Minibinder mutants against a PilZ domain-containing protein

The target is a PilZ domain-containing protein from Bdellovibrionales.

Target sequence: MNKANSAFEDKGYFRRQYPRRAMKRKIGILCDGTYFVCESGEIGEGGMSIVTDYVLTEGHEVVVSFQVPGGDFVFLRGVVRSTQKKEGDHKVTHGLSFNQIAFSTKRQIRAFVSARTQSELN

Starting binder sequence: QKKLTAKEATKEGLKVVEEKMKAAKEKTADVLHEIVGLALEKIKDLSKKEQTEAFIKLAQTVEKMMDEQ

All structures and outcomes here are computed predictions, not measurements, and real binding may differ.

1. The p.Glu53Ala substitution is predicted to be neutral for affinity relative to the starting binder, the first reference. Glu53, on binder helix 3, forms a salt bridge with target Arg77, while alanine makes no lasting contact. Elsewhere, binder Ile56 and Glu63 lose contacts, and binder Lys48 gains a salt bridge to target Asp32, which may compensate. The reference is unchanged.

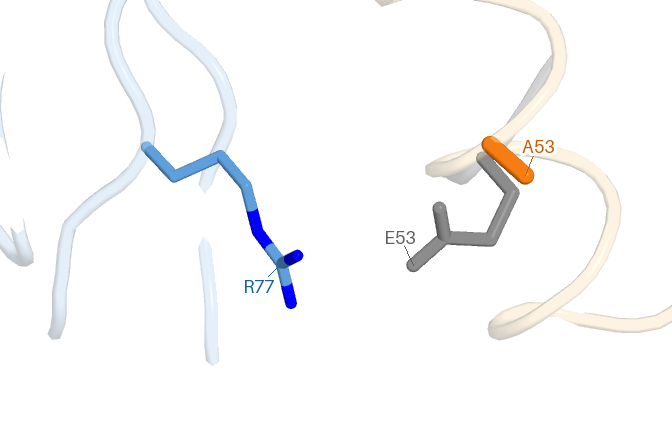
The p.Glu53Ala site beside target Arg77, with the old side chain gray, the new one orange and the target blue. In every panel, a dashed line is a polar contact in that particular model; the text counts only contacts that most of the models share.

2. Were the binder to take on p.Ala29Ile and p.His33Trp, the expected result would be weaker binding. On binder helix 2, Ala29 only grazes the target, but His33 hydrogen-bonds to the backbone of target Lys26 and lies against Lys26, Ile27 and Phe73. The mutant cannot be placed reliably, so crowding by the larger side chains is only a guess. Neither mutation is kept.

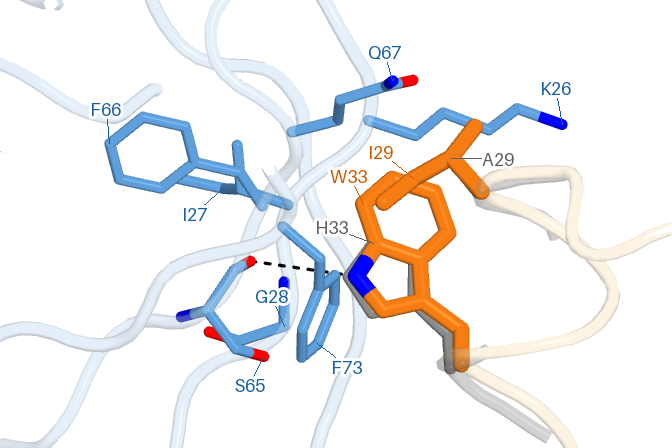
Mutations p.His33Trp and p.Ala29Ile, with target residues including Lys26, Ile27, Gln67 and Phe73.

3. In the mutant with p.Glu63Ala and p.Asp67Lys, the modelled interaction is strengthened. Near the end of binder helix 3, Asp67 sits close to the like-charged target Asp72, whereas lysine forms a salt bridge with it. Binder residue 63 gives up its packing and backbone hydrogen bond with target Phe75 and rests on Phe73. Turning repulsion into attraction is a plausible cause, though neither mutation is tested alone. This mutant becomes the reference.

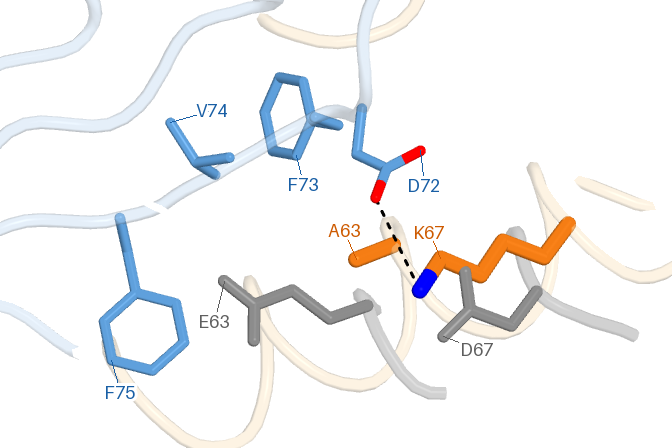
Mutations p.Glu63Ala and p.Asp67Lys beside target Asp72, Phe73, Val74 and Phe75.

4. Owing to p.Ala59Met and p.Gln60Lys, the predicted complex weakens. Both helix 3 positions lie against target Phe75 before and after, and methionine also reaches target Ser65 and Phe73. The wider contact does not explain the loss, which could come from either mutation. The reference stands.

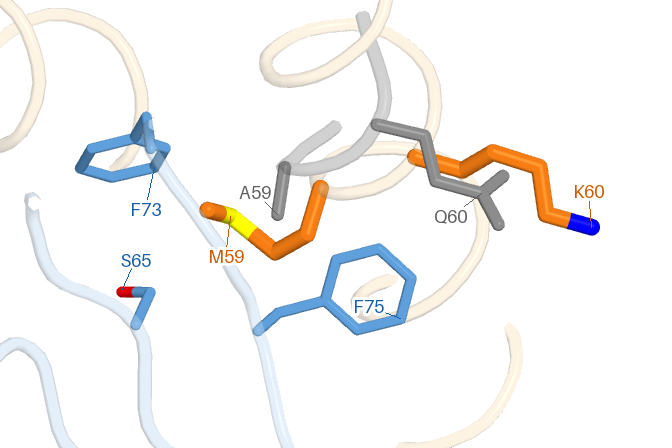
Mutations p.Ala59Met and p.Gln60Lys with target Ser65, Phe73 and Phe75.

5. After p.Val62His and p.Ala63Leu, the binder is expected to hold the target far more loosely than the reference does. Both original helix 3 residues touch target Phe73. Histidine extends to Phe75 as well, leucine hardly meets Phe73, and binder Ile56 and Gln60 come off target Phe75 amid other shifts. This aromatic patch may poorly accommodate the added bulk or a polar ring. Both mutations are dropped.

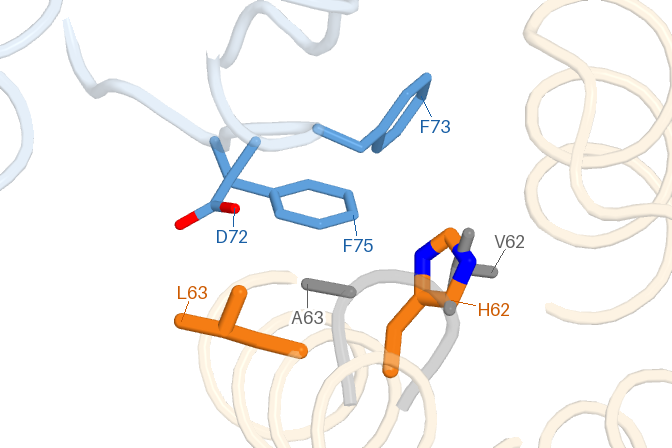
Mutations p.Val62His and p.Ala63Leu near target Asp72, Phe73 and Phe75.

6. The p.Leu40Phe substitution greatly enhances predicted affinity. Leu40, on binder helix 2, contacts only target Tyr35, while phenylalanine keeps that contact and reaches target Leu30. The larger, flat ring probably covers the hydrophobic surface across these strand residues more completely. As the only change, it can take the credit, and it enters the reference.

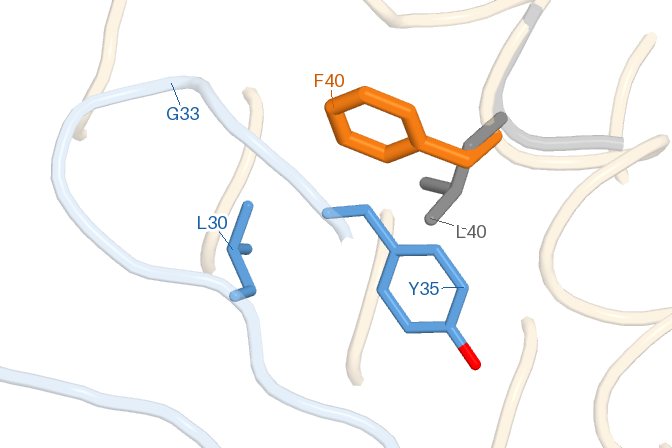
The p.Leu40Phe site with target Leu30, Gly33 and Tyr35.

7. Were the binder to take on p.Ile56Tyr, the computed result would be poorer binding. In the current reference, Ile56 on helix 3 lies against target Phe75 and Arg77. Tyrosine keeps both and adds Val63, but binder Phe55 loses touch with target Ser65. The long aromatic side chain may fit less well despite its reach. Isoleucine stays.

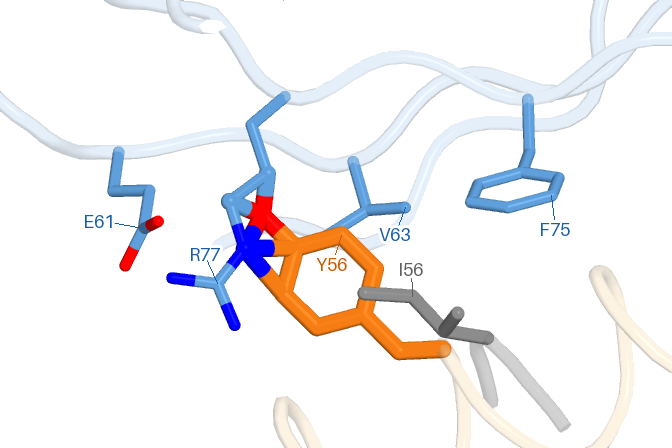
The p.Ile56Tyr site among target Glu61, Val63, Phe75 and Arg77.

8. In the p.Leu32Ile mutant, the predicted interaction is preserved. Either isomer at this helix 2 position rests on target Phe73, and binder Met66 now touches that ring too. The site seems to accept either branching pattern in a hydrophobic residue of this size. The reference keeps Leu32.

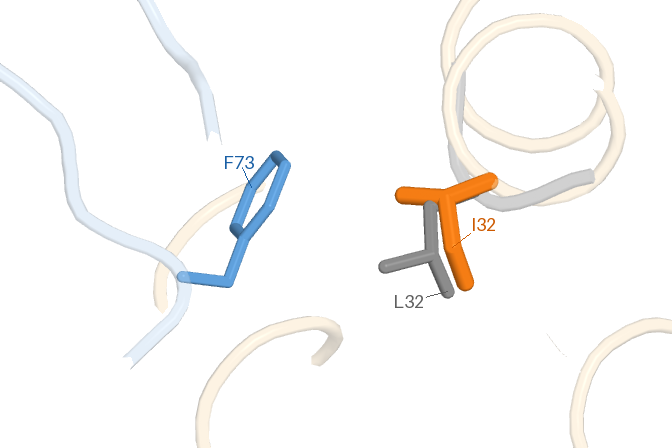
The p.Leu32Ile site next to target Phe73.

9. With p.Ala23Lys, p.Asp30Glu, p.Gln51Lys and p.Ile56Ser, the modelled complex stays about as stable as before. Binder residue 23, on helix 1, has no steady target contact in either form. Glu30 loses the salt bridge that aspartate makes with target Lys26, and Ser56 keeps target Phe75 but not Arg77. Binder Lys48 also loses its salt bridge. Lys51, however, hydrogen-bonds to the backbone of target Gly33, which glutamine only brushes. Gains and losses may cancel, and nothing is carried forward.

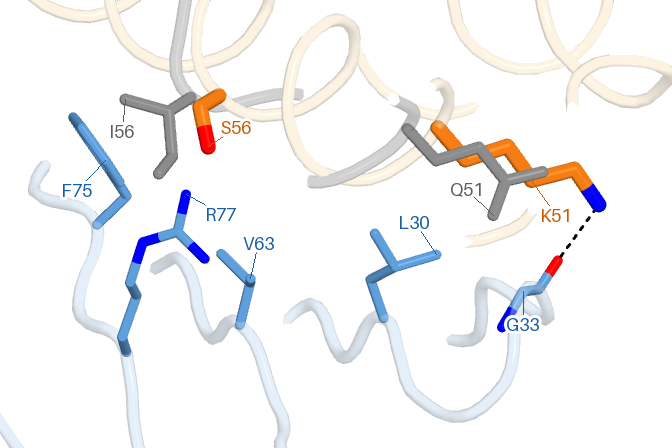
Mutations p.Ile56Ser and p.Gln51Lys with target Leu30, Gly33, Val63, Phe75 and Arg77.

10. After p.Val36Leu, the binder is predicted to grip the target more tightly than the reference does. Valine on helix 2 touches target Tyr35 and Phe73. Leucine touches only Phe73, but binder His33 gains a backbone hydrogen bond with target Tyr35, while binder Phe55 leaves target Ser65. The longer side chain may let the helix settle better against the strands. Leu36 joins the reference.

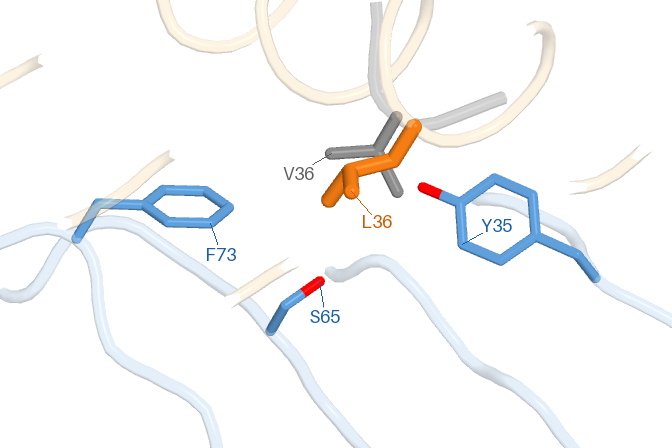
The p.Val36Leu site with target Tyr35, Ser65 and Phe73.

11. The p.Leu32Met and p.Ala59Tyr substitutions sharply reduce predicted affinity. Met32 keeps leucine's contact with target Phe73. Where Ala59 meets only target Phe75, tyrosine spreads over Phe73, Val74 and Phe75 and hydrogen-bonds to the backbone there. Meanwhile binder His33 loses its backbone bond with target Tyr35, and binder Ile56 and Gln60 lose packing. The big ring may displace its neighbours, although its effect is not isolated. Neither mutation is kept.

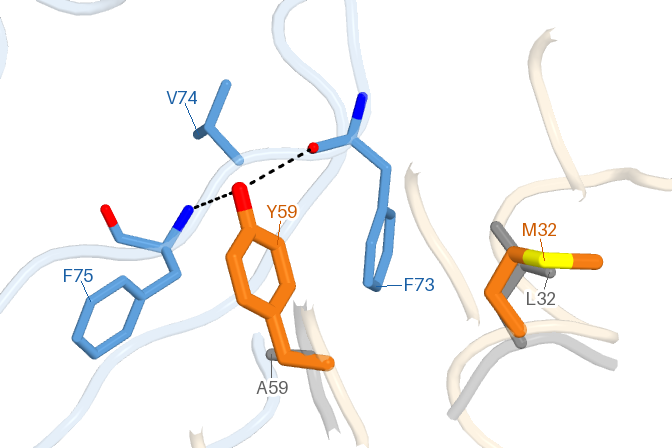
Mutations p.Ala59Tyr and p.Leu32Met beside target Phe73, Val74 and Phe75.

12. Were the binder to take on p.Phe40Ile, p.Phe55Met, p.Ile56Leu and p.Lys67Glu, binding would be expected to decline. Ile40 loses target Leu30, Met55 keeps the contacts of phenylalanine, and Leu56 retains target Val63 but leaves Phe75 and Arg77. Glu67 replaces the salt bridge to target Asp72 with a like-charge pairing. The changes at 40 and 67 undo contacts gained in mutants 6 and 3, so both are suspects, but the blame cannot be divided. The reference stands.

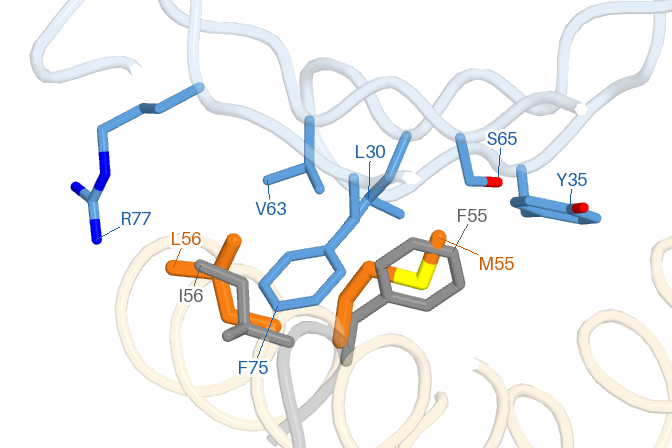
Mutations p.Phe55Met and p.Ile56Leu, with target residues including Leu30, Tyr35, Val63, Phe75 and Arg77.

13. In the p.Lys48Asn mutant, the computed interaction is about as strong as before. Lys48 on binder helix 3 forms a salt bridge with Asp32 in a target loop, and asparagine stays in contact without the charge. The bridge seems to add little, perhaps because water competes for both partners. The mutation is not adopted.

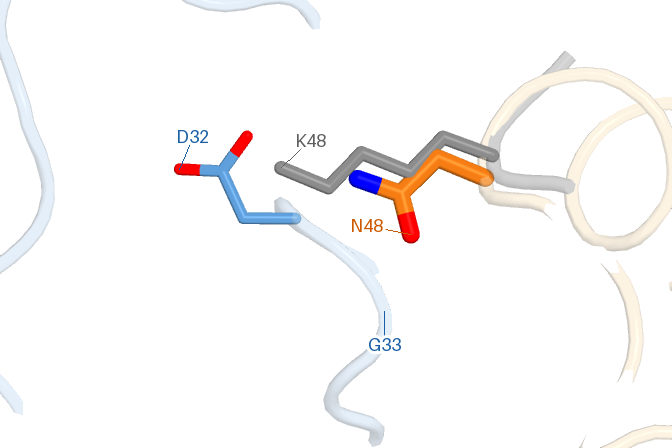
The p.Lys48Asn site by target Asp32 and Gly33.

14. Owing to p.Ile56His, the modelled complex weakens. Binder Ile56 now spans target Val63, Phe75 and Arg77, whereas histidine meets only Phe75. A polar, flat ring is probably a poorer match for this largely nonpolar surface, even though binder Ala63 gains contact with target Phe75. The reference retains isoleucine.

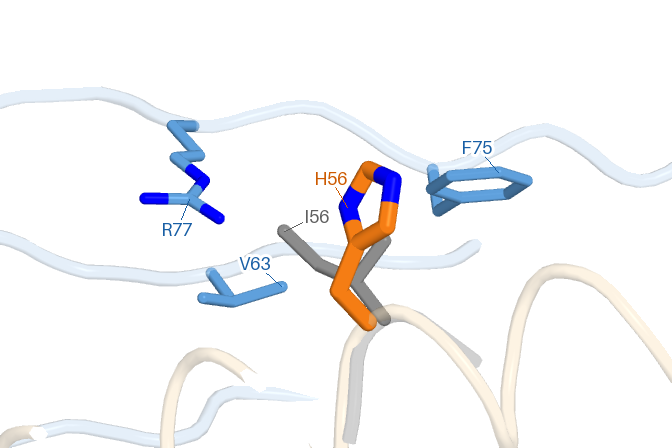
The p.Ile56His site with target Val63, Phe75 and Arg77.

15. After p.Asp30Gly, the binder is expected to hold on about as tightly as the reference does. Glycine removes both the packing and the salt bridge between this helix 2 position and target Lys26. In agreement with mutant 9, the charge pair appears dispensable. Asp30 remains in the reference.

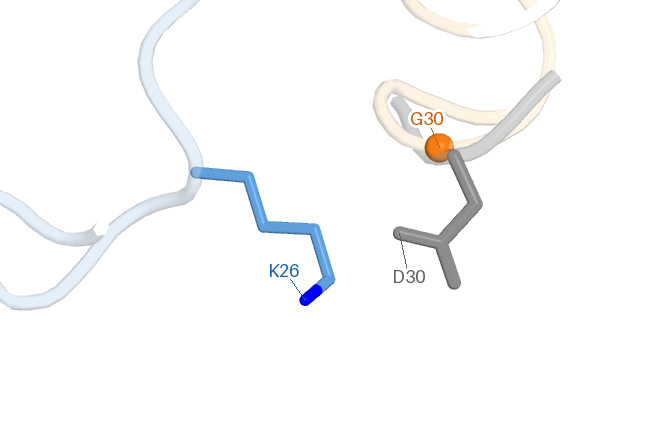
The p.Asp30Gly site opposite target Lys26.

16. The p.Lys48Arg, p.Thr52Phe, p.Ala59Ile and p.Gln60Leu substitutions, all on helix 3, together enhance predicted affinity. Arg48 trades the salt bridge with target Asp32 for a hydrogen bond to its backbone and also touches Gly33. Where threonine scarcely reaches the target, Phe52 covers target Leu30, Glu61, Val62 and Val63. Ile59 adds target Ser65 and Phe73 to its Phe75 contact, and Leu60 stays on Phe75. Greater hydrophobic burial is a likely reason, but no single mutation can be credited, and Met59 reaches the same residues as Ile59 in the weaker mutant 4. All four enter the reference.

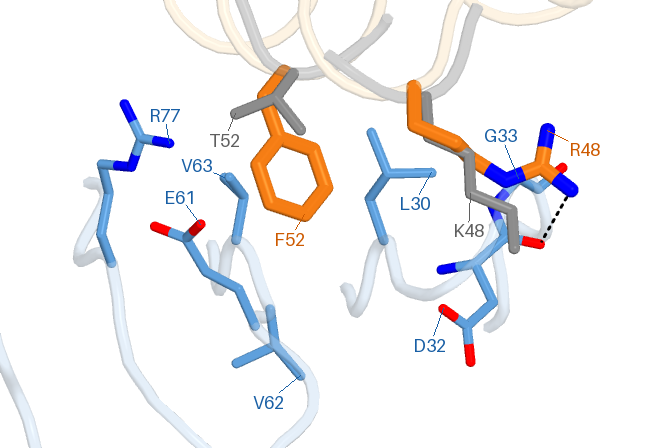
Mutations p.Thr52Phe and p.Lys48Arg, with target residues including Leu30, Asp32, Gly33, Glu61 and Val63.

17. Were the binder to take on p.Ile56Asn, the predicted result would be weaker binding. Like histidine, asparagine keeps target Phe75 and loses Val63 and Arg77. Binder Phe55 and Phe52, respectively, pick up those residues without making good the loss. Isoleucine's shape and nonpolar character seem preferred, and the accompanying mutations may mask a cost of serine in mutant 9. The reference is unchanged.

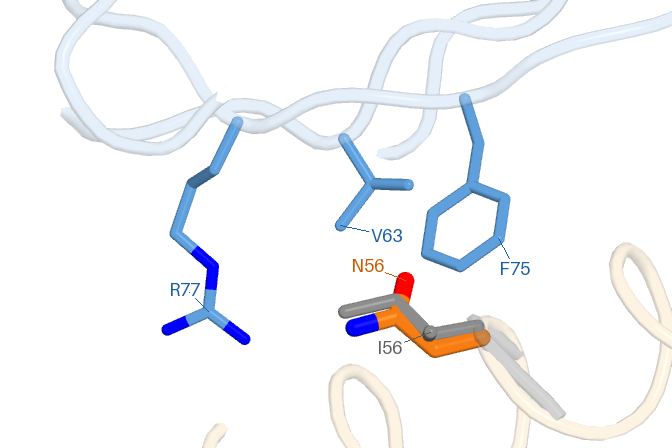
The p.Ile56Asn site among target Val63, Phe75 and Arg77.

18. In the p.Val62Leu mutant, the modelled interaction is preserved. Valine and leucine at this helix 3 position both lean on target Phe73, so a slightly larger aliphatic residue appears tolerated without benefit. Val62 is retained.

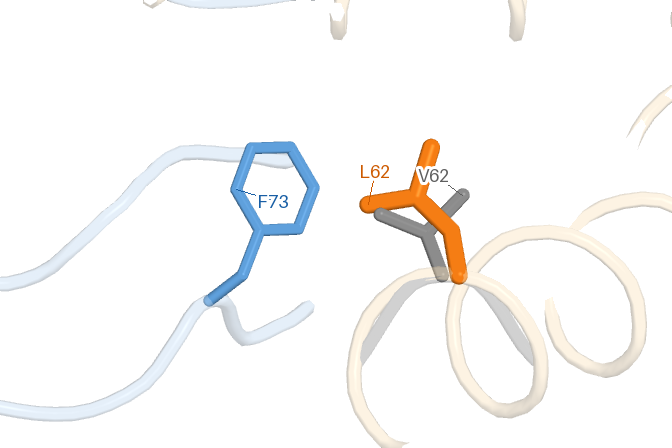
The p.Val62Leu site next to target Phe73.

The best design overall is mutant 16, predicted to bind far better than the start. It carries p.Val36Leu, p.Leu40Phe, p.Lys48Arg, p.Thr52Phe, p.Ala59Ile, p.Gln60Leu, p.Glu63Ala and p.Asp67Lys.

Final binder sequence: QKKLTAKEATKEGLKVVEEKMKAAKEKTADVLHEILGLAFEKIKDLSRKEQFEAFIKLILTVAKMMKEQ

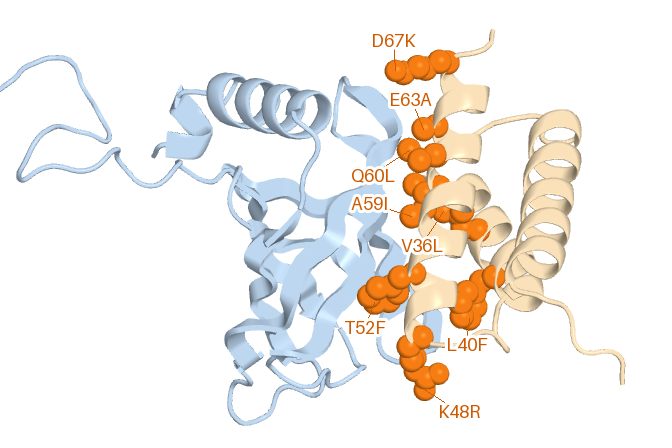
The whole final complex, with the target pale blue, the binder pale orange and side chains that differ from the start as orange spheres.

The predictions favor a binder that lays well-fitted hydrophobic side chains from helices 2 and 3 across the target's strands. Around target Leu30, Tyr35 and Val63, they favor aromatic rings: binder Phe40 has the clearest support, with Phe52 and Phe55 alongside. Around target Phe73 and Phe75, they favor aliphatic residues: leucine at binder position 36, isoleucine at 56, leucine or isoleucine at 32, and valine or leucine at 62. Binder Ile59, Leu60 and Ala63 fit this pattern, though each is supported only in combination.

Among polar contacts, the favored design keeps binder His33 hydrogen-bonded to target Lys26 and Tyr35, and puts a positive charge at binder position 67, opposite target Asp72. Salt bridges from binder positions 30, 48 and 53 each appear optional. The predictions disfavor tyrosine, histidine and asparagine at binder position 56 and, on the weaker evidence of combined mutations, tryptophan at 33, methionine or tyrosine at 59, histidine at 62 with leucine at 63, and an acidic residue at 67. Added contacts alone do not ensure better predicted binding, so a larger side chain is best judged together with what happens to its neighbours.